Interviewer: What is the target?

Designer: It is a GGDEF domain-containing protein from Methylomonas, possibly just one domain of the full protein. The binder is a nanobody.

Interviewer: And the site?

Designer: It covers a helix and nearby strands and loops. The structures and the binding outcomes are all computational predictions, and none has been confirmed by measurement.

Interviewer: Here are the sequences, numbered sequentially along each chain rather than by an antibody scheme.

Target: MDIDRFKRINDSYGHIIGDNVIKFVASLMCQFAFPHHHVARYGGEELAIIMPDTTLEEAREICENIRAAMEKSHLRRKANNEVIGIVTISIGIARLQCGENVENFIIRADKALYQAKENGRNRVVC

Starting nanobody: EVQLVESGGGLVQPGGSLRLSCAASGRTSSIYIMGWFRQAPGKGRELVASILSNDSLMYYPDSVEGRFTISRDNAKRMVYLQMNSLRAEDTAVYYCAAKVNLFGRGGYDYWGQGTQVTVSS

Folding the sequences together gives this model.
Amino acid sequence: MDIDRFKRINDSYGHIIGDNVIKFVASLMCQFAFPHHHVARYGGEELAIIMPDTTLEEAREICENIRAAMEKSHLRRKANNEVIGIVTISIGIARLQCGENVENFIIRADKALYQAKENGRNRVVC
Amino acid sequence: EVQLVESGGGLVQPGGSLRLSCAASGRTSSIYIMGWFRQAPGKGRELVASILSNDSLMYYPDSVEGRFTISRDNAKRMVYLQMNSLRAEDTAVYYCAAKVNLFGRGGYDYWGQGTQVTVSS
Repeated sequence: MDIDRFKRINDSYGHIIGDNVIKFVASLMCQFAFPHHHVARYGGEELAIIMPDTTLEEAREICENIRAAMEKSHLRRKANNEVIGIVTISIGIARLQCGENVENFIIRADKALYQAKENGRNRVVC
Repeated sequence: EVQLVESGGGLVQPGGSLRLSCAASGRTSSIYIMGWFRQAPGKGRELVASILSNDSLMYYPDSVEGRFTISRDNAKRMVYLQMNSLRAEDTAVYYCAAKVNLFGRGGYDYWGQGTQVTVSS
């Protein structure tokens, strides 16, 4: 997962607010993830869910619920009750194939994420 | 260990207001986010507001934006949900919940017992 246009958030509101947006996105992922799923930070604004014992169709549904919830989110700053603009996420999904190494698995997920961004962001691609 | 206790539920007419309270006790310093969830009969739990522990950001879904307000009183270890312009579809059991780890297992870590809110004429 990658937060869409995250540089604009940092430029508009500063890095402290940007970091707190990441924390909220992580909490949203945890809301929809099952207890046996694992939510992690992969990079600066990149987040991941590892979904053991989960079918591709279940993973798509969970990711779409997260995407939709983020799109419909209203975030407000405490200091001035200012509404932060709409924040969306782009999601790439890959299912580990039999005999596939971790590097190729991650590359397929990254390619799906790249397609989500290229196709206009705010979407889930497998 | 964190303990959460809700209060303030009740019966209210459409268009009315109600304020829910959540008292937190135990190791509350480890909480990074608290939220209010609701569950109507036969439905899943729905997040209706959340607030980061540093009070920097608050969240609301479309269904309650402009009607519900979450707030914190750190001195009293209280989280509040002010509910205005209540509608019949807001009828549910409301739960306070807390998450202590930013990353890791899915789900929220601590939940209150719930308080019933009923909106009817």

How do they fit together?

Designer: The nanobody's CDR1 rests against the helix at target S27. CDR2 and the framework after it make backbone hydrogen bonds along the target's K72 to K78 stretch, while CDR3 reaches the strand around target V39.

Interviewer: The first trial changes the nanobody by L57S/F103W. What happens?

Designer: The pair is expected to hurt. In CDR2, L57 touches target N20, V21, R77 and I84, whereas the small serine meets only F24. In CDR3, tryptophan keeps the phenylalanine's neighbours and adds target I22. Lost nonpolar contact at 57 is a plausible cause, but the two effects cannot be separated.

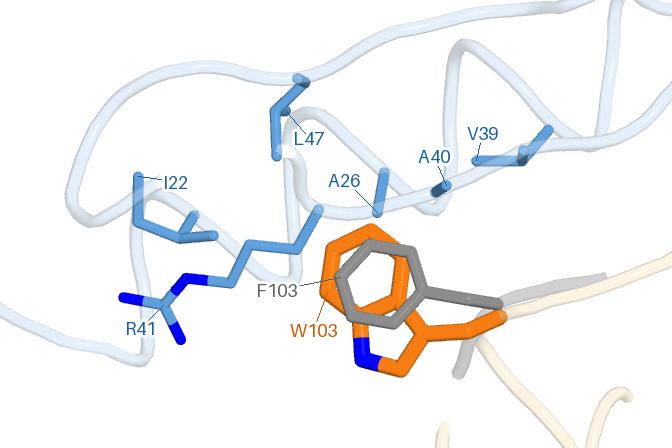
F103W beside target I22, A26, V39, R41 and L47, with the old side chain gray, the new one orange and target residues blue. Throughout, dashed lines are the polar contacts of just the one model drawn; the discussion ignores those that don't recur across predictions.

Interviewer: What about L52T, in CDR2?

Designer: It is expected to reduce affinity. Threonine keeps the leucine's contact with target N20 and adds a hydrogen bond to it. The contacts don't explain the decline, though a shorter, more polar side chain may cover the helix less well.

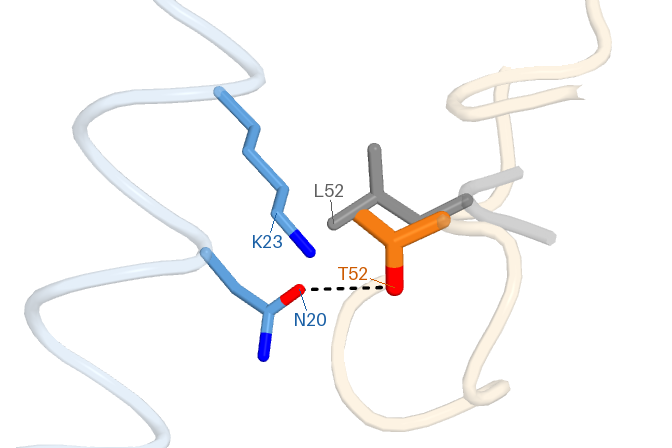
L52T with target N20 and K23.

Interviewer: And L57W by itself?

Designer: That is predicted to be damaging. Tryptophan gains target I17, L75 and R76 but gives up R77, and nanobody Y59 loses its contact with L75. The rigid ring may crowd its neighbours between helix and strand.

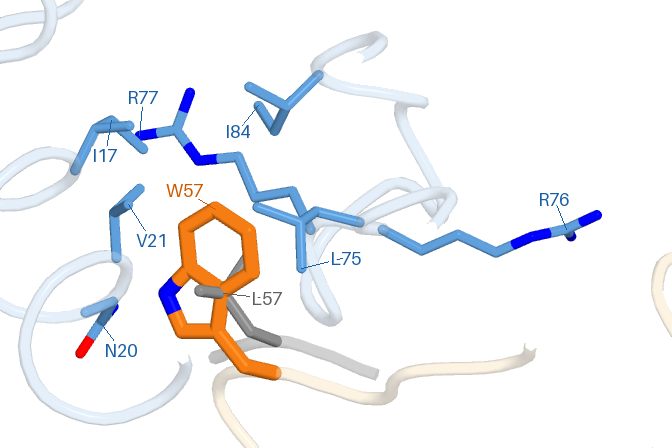
L57W among target I17, N20, V21, L75, R76, R77 and I84.

Interviewer: How does L52N/F103Y compare with the starting design?

Designer: It is expected to hurt. Asparagine trades the leucine's nonpolar contact with target N20 for a hydrogen bond, and tyrosine lacks the phenylalanine's contact with target L47. Both add polarity, and either could be responsible.

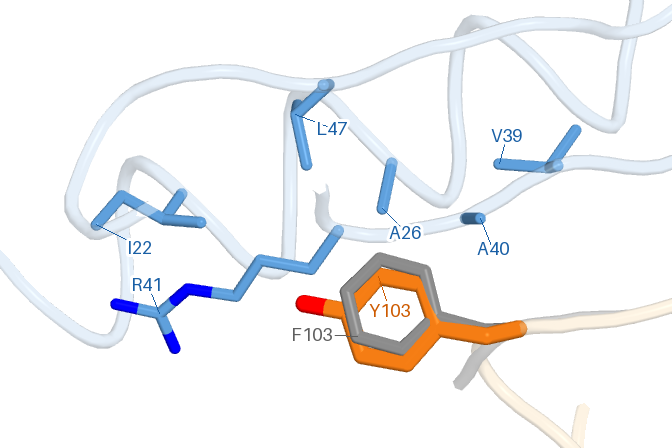
F103Y with target A26, V39, A40, R41 and L47.

Interviewer: What does I33A do in CDR1?

Designer: It is expected to reduce affinity. Isoleucine leans against target S27, while alanine makes no lasting contact with the target. A methyl group is probably too short to reach the helix.

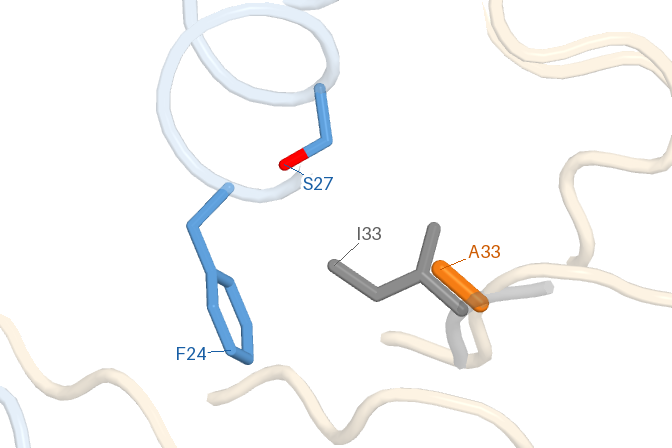
I33A near target F24 and S27.

Interviewer: Next is Y32W/L57Q.

Designer: This combination is predicted to be damaging. CDR1 residue 32 shifts from target S27 to K23. Glutamine at 57 touches target L75 and bonds to the R76 backbone, but abandons the leucine's partners. Nanobody N54 and S56 also lose hydrogen bonds to target N20 and K78, respectively. That suggests a loosened CDR2, though neither substitution can be singled out.

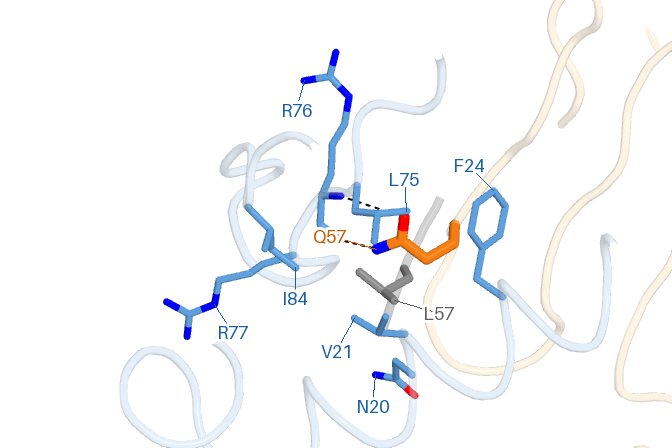
L57Q with target N20, V21, L75, R76, R77 and I84.

Interviewer: What comes of L102M, in CDR3?

Designer: It is expected to enhance affinity, and this design becomes the current lead. Leucine touches target K23, and the longer, flexible methionine also reaches A26, taking over that contact from nanobody F103. New hydrogen bonds run from nanobody Y32 to the target's K23 backbone and from nanobody G106 to the target's F34 backbone. Methionine may let both loops settle more closely.

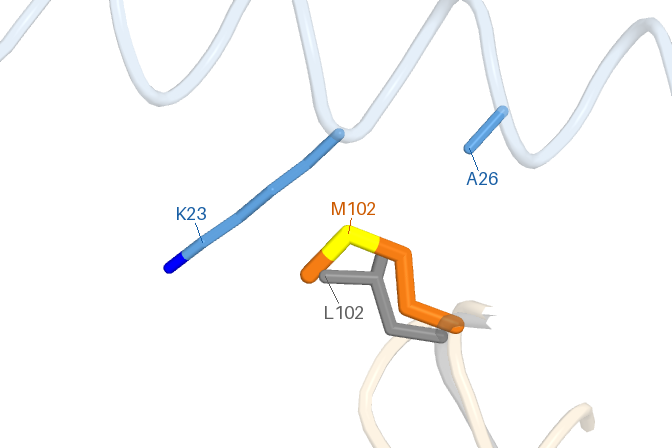
L102M beside target K23 and A26.

Interviewer: With M102 in place, what about F103H?

Designer: It is predicted to be tolerated, with no clear change, so the current lead keeps phenylalanine. Histidine retains target A40 and R41 but loses V39 and L47, while nanobody M102 picks up R41. Either that compensates, or the lost contacts contribute little.

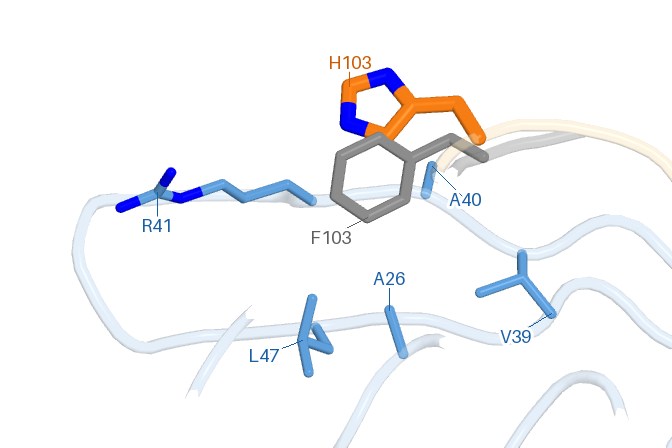
F103H with target V39, A40, R41 and L47.

Interviewer: And Y32W alone?

Designer: It is expected to reduce affinity. In the current lead, the tyrosine hydrogen-bonds to the backbone of target K23 and S27. Tryptophan still touches both residues and adds A26, but those bonds vanish, as does nanobody M102's contact with A26. The larger ring seems a poor exchange for a well-placed hydroxyl.

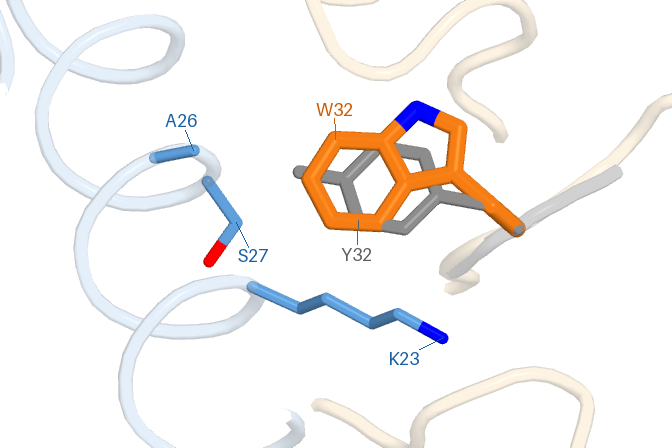
Y32W against target K23, A26 and S27.

Interviewer: How does G104M fare in CDR3?

Designer: It is expected to hurt. The backbone hydrogen bond to target V39 survives, but the added side chain finds no partner. Nanobody F103 loses target L47, and nanobody Y108 loses target Q31. Glycine may permit a loop shape that larger residues disturb.

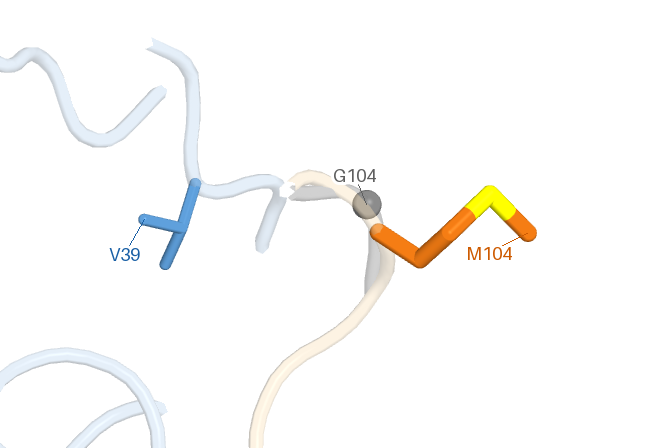
G104M next to target V39.

Interviewer: What about L57E/M58I, both in CDR2?

Designer: Together they are predicted to be severely damaging. Glutamate hydrogen-bonds to target N20 but leaves V21, R77 and I84. Isoleucine keeps the backbone bond to target R76, yet loses the methionine's side-chain contacts with R76 and K78. A charge beside nonpolar residues is probably costly, and a branched residue may lack reach, but their shares are unknown.

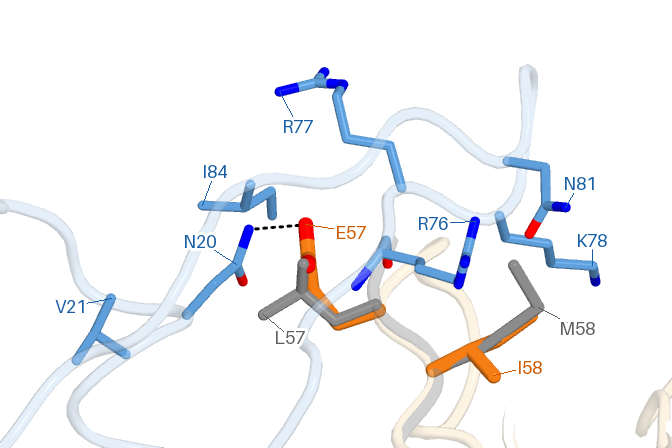
L57E/M58I with target N20, V21, R76, R77, K78 and I84.

Interviewer: What happens with G106M, in CDR3?

Designer: It is expected to reduce affinity. Methionine touches a broad patch, including target M29, C30, A33, V39 and I49, and keeps the backbone bond to H37. However, the glycine's bond to target F34 disappears, along with that between nanobody G107 and target C30. Fitting the side chain in appears to cost the loop its backbone alignment.

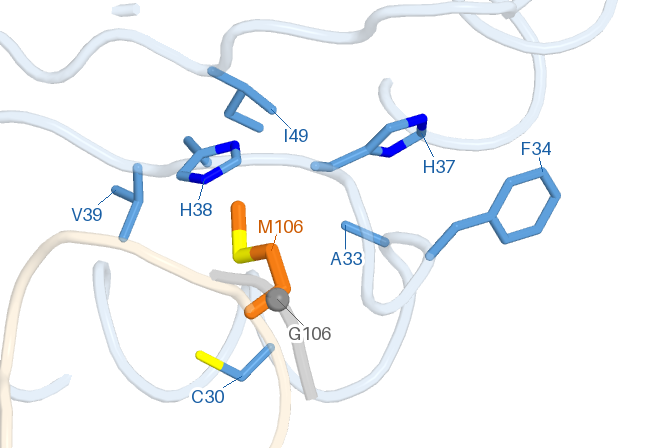
G106M among target C30, A33, F34, H37, V39 and I49.

Interviewer: And Y59M/Y108W?

Designer: This pair is expected to help, and both substitutions join M102 in the current lead. In CDR2, methionine keeps the tyrosine's contacts with target F24, S73 and L75 and adds L28, a nonpolar setting that should suit it. In CDR3, tryptophan swaps target Q31 for C30 and hydrogen-bonds to the S27 backbone. Nanobody I33, L52 and L57 also close in on target F24. Either substitution, or both, could account for the gain.

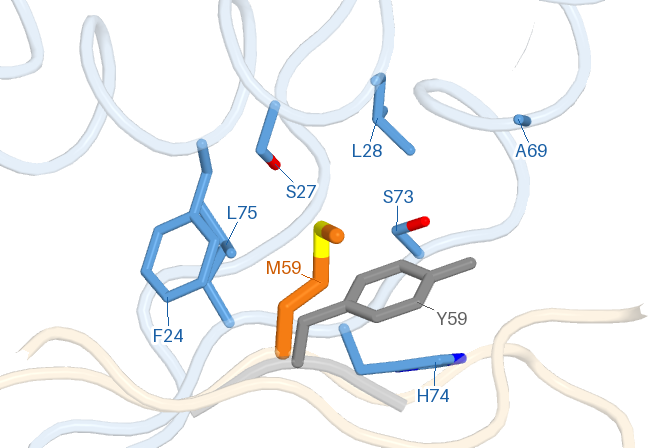
Y59M with target F24, L28, S73 and L75.

Interviewer: What does L52N do on that background?

Designer: It is predicted to be damaging. Leucine now lies across target N20, K23 and F24, whereas asparagine offers only a hydrogen bond to N20. Nanobody N54 loses its own bond to N20, and nanobody Y32 loses its bonds to the helix backbone. Taken with threonine, this suggests that nonpolar coverage matters more here than a polar link.

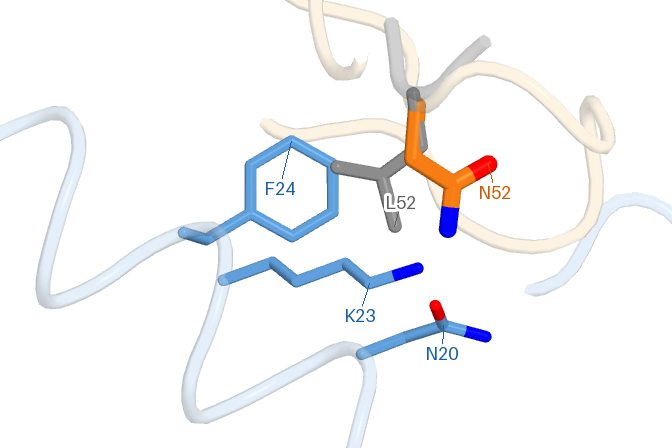
L52N beside target N20, K23 and F24.

Interviewer: How about G104W/G106F?

Designer: It is expected to reduce affinity sharply. Tryptophan has no stable contact, and the backbone bond to target V39 is gone. Phenylalanine touches target A33, F34 and P35 but forfeits the backbone bonds to F34 and H37. As with methionine at either position, bulk seems to disturb the loop, although this trial cannot divide the cost.

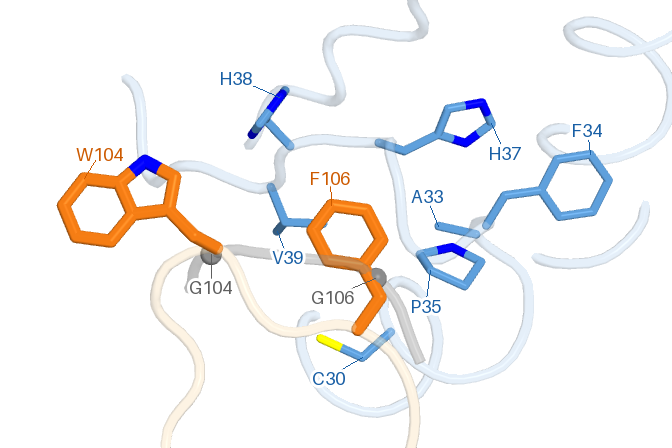
G104W/G106F with target A33, F34, P35, H37 and V39.

Interviewer: And L57M?

Designer: It is predicted to be advantageous and becomes the current lead. Methionine keeps the leucine's contacts with target N20, F24 and R77, and exchanges R76 and I84 for I17 and L75. Tryptophan also reaches I17 and L75, so touching them is not enough. My inference is that this groove suits a side chain that is both nonpolar and flexible.

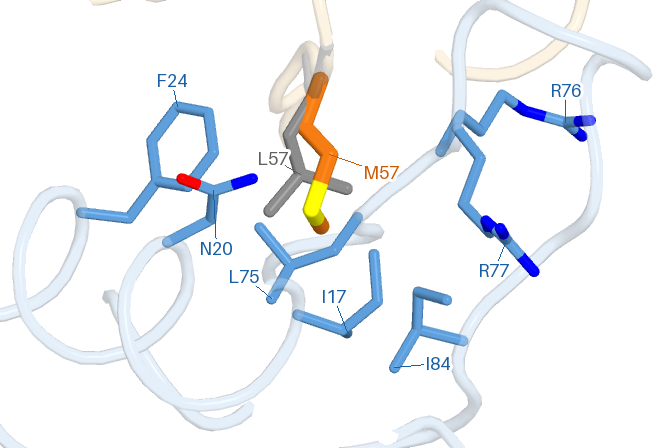
L57M among target I17, N20, F24, L75 and R77.

Interviewer: Which design is best overall?

Designer: The one carrying L57M/Y59M/L102M/Y108W. It is expected to bind far more strongly than the starting nanobody, and its interface is modelled with confidence.

Final nanobody: EVQLVESGGGLVQPGGSLRLSCAASGRTSSIYIMGWFRQAPGKGRELVASILSNDSMMMYPDSVEGRFTISRDNAKRMVYLQMNSLRAEDTAVYYCAAKVNMFGRGGWDYWGQGTQVTVSS

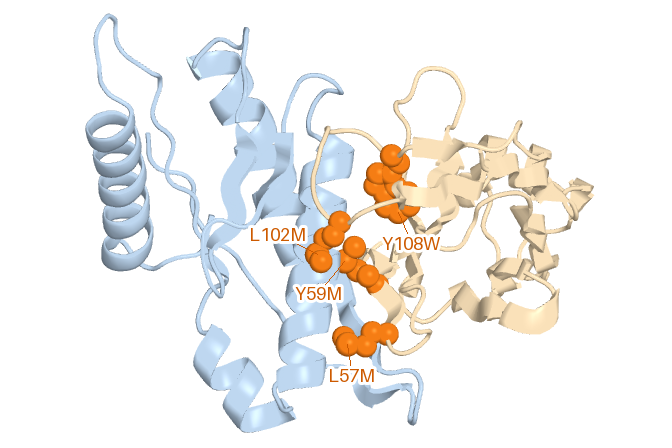
The whole final complex, with the target pale blue, the nanobody pale orange and the side chains that differ from the start as orange spheres.

Interviewer: What does this target want from a binder?

Designer: The predictions favor nonpolar coverage of its helix. On the nanobody, that means leucine at 52 and isoleucine at 33 near target F24, methionine at 57 between helix and strand, and methionine at 102 over target K23 and A26. Tyrosine at 32 supplies hydrogen bonds to the helix backbone. M59 and W108 are favored as a pair, while 103 accepts phenylalanine or histidine.

The modelled interface also rests on backbone bonds from nanobody 56, 58, 60 and 62 to the target's K72 to K78 stretch, and from CDR3, where glycine is favored at 104 and 106. The predictions argue against enlarging those glycines, trimming 33, placing tryptophan at 32 or 57, or making 52 polar. Polar residues at 57 also look unpromising, though they appear only in pairs. Extra contacts tend not to pay when existing backbone hydrogen bonds are lost.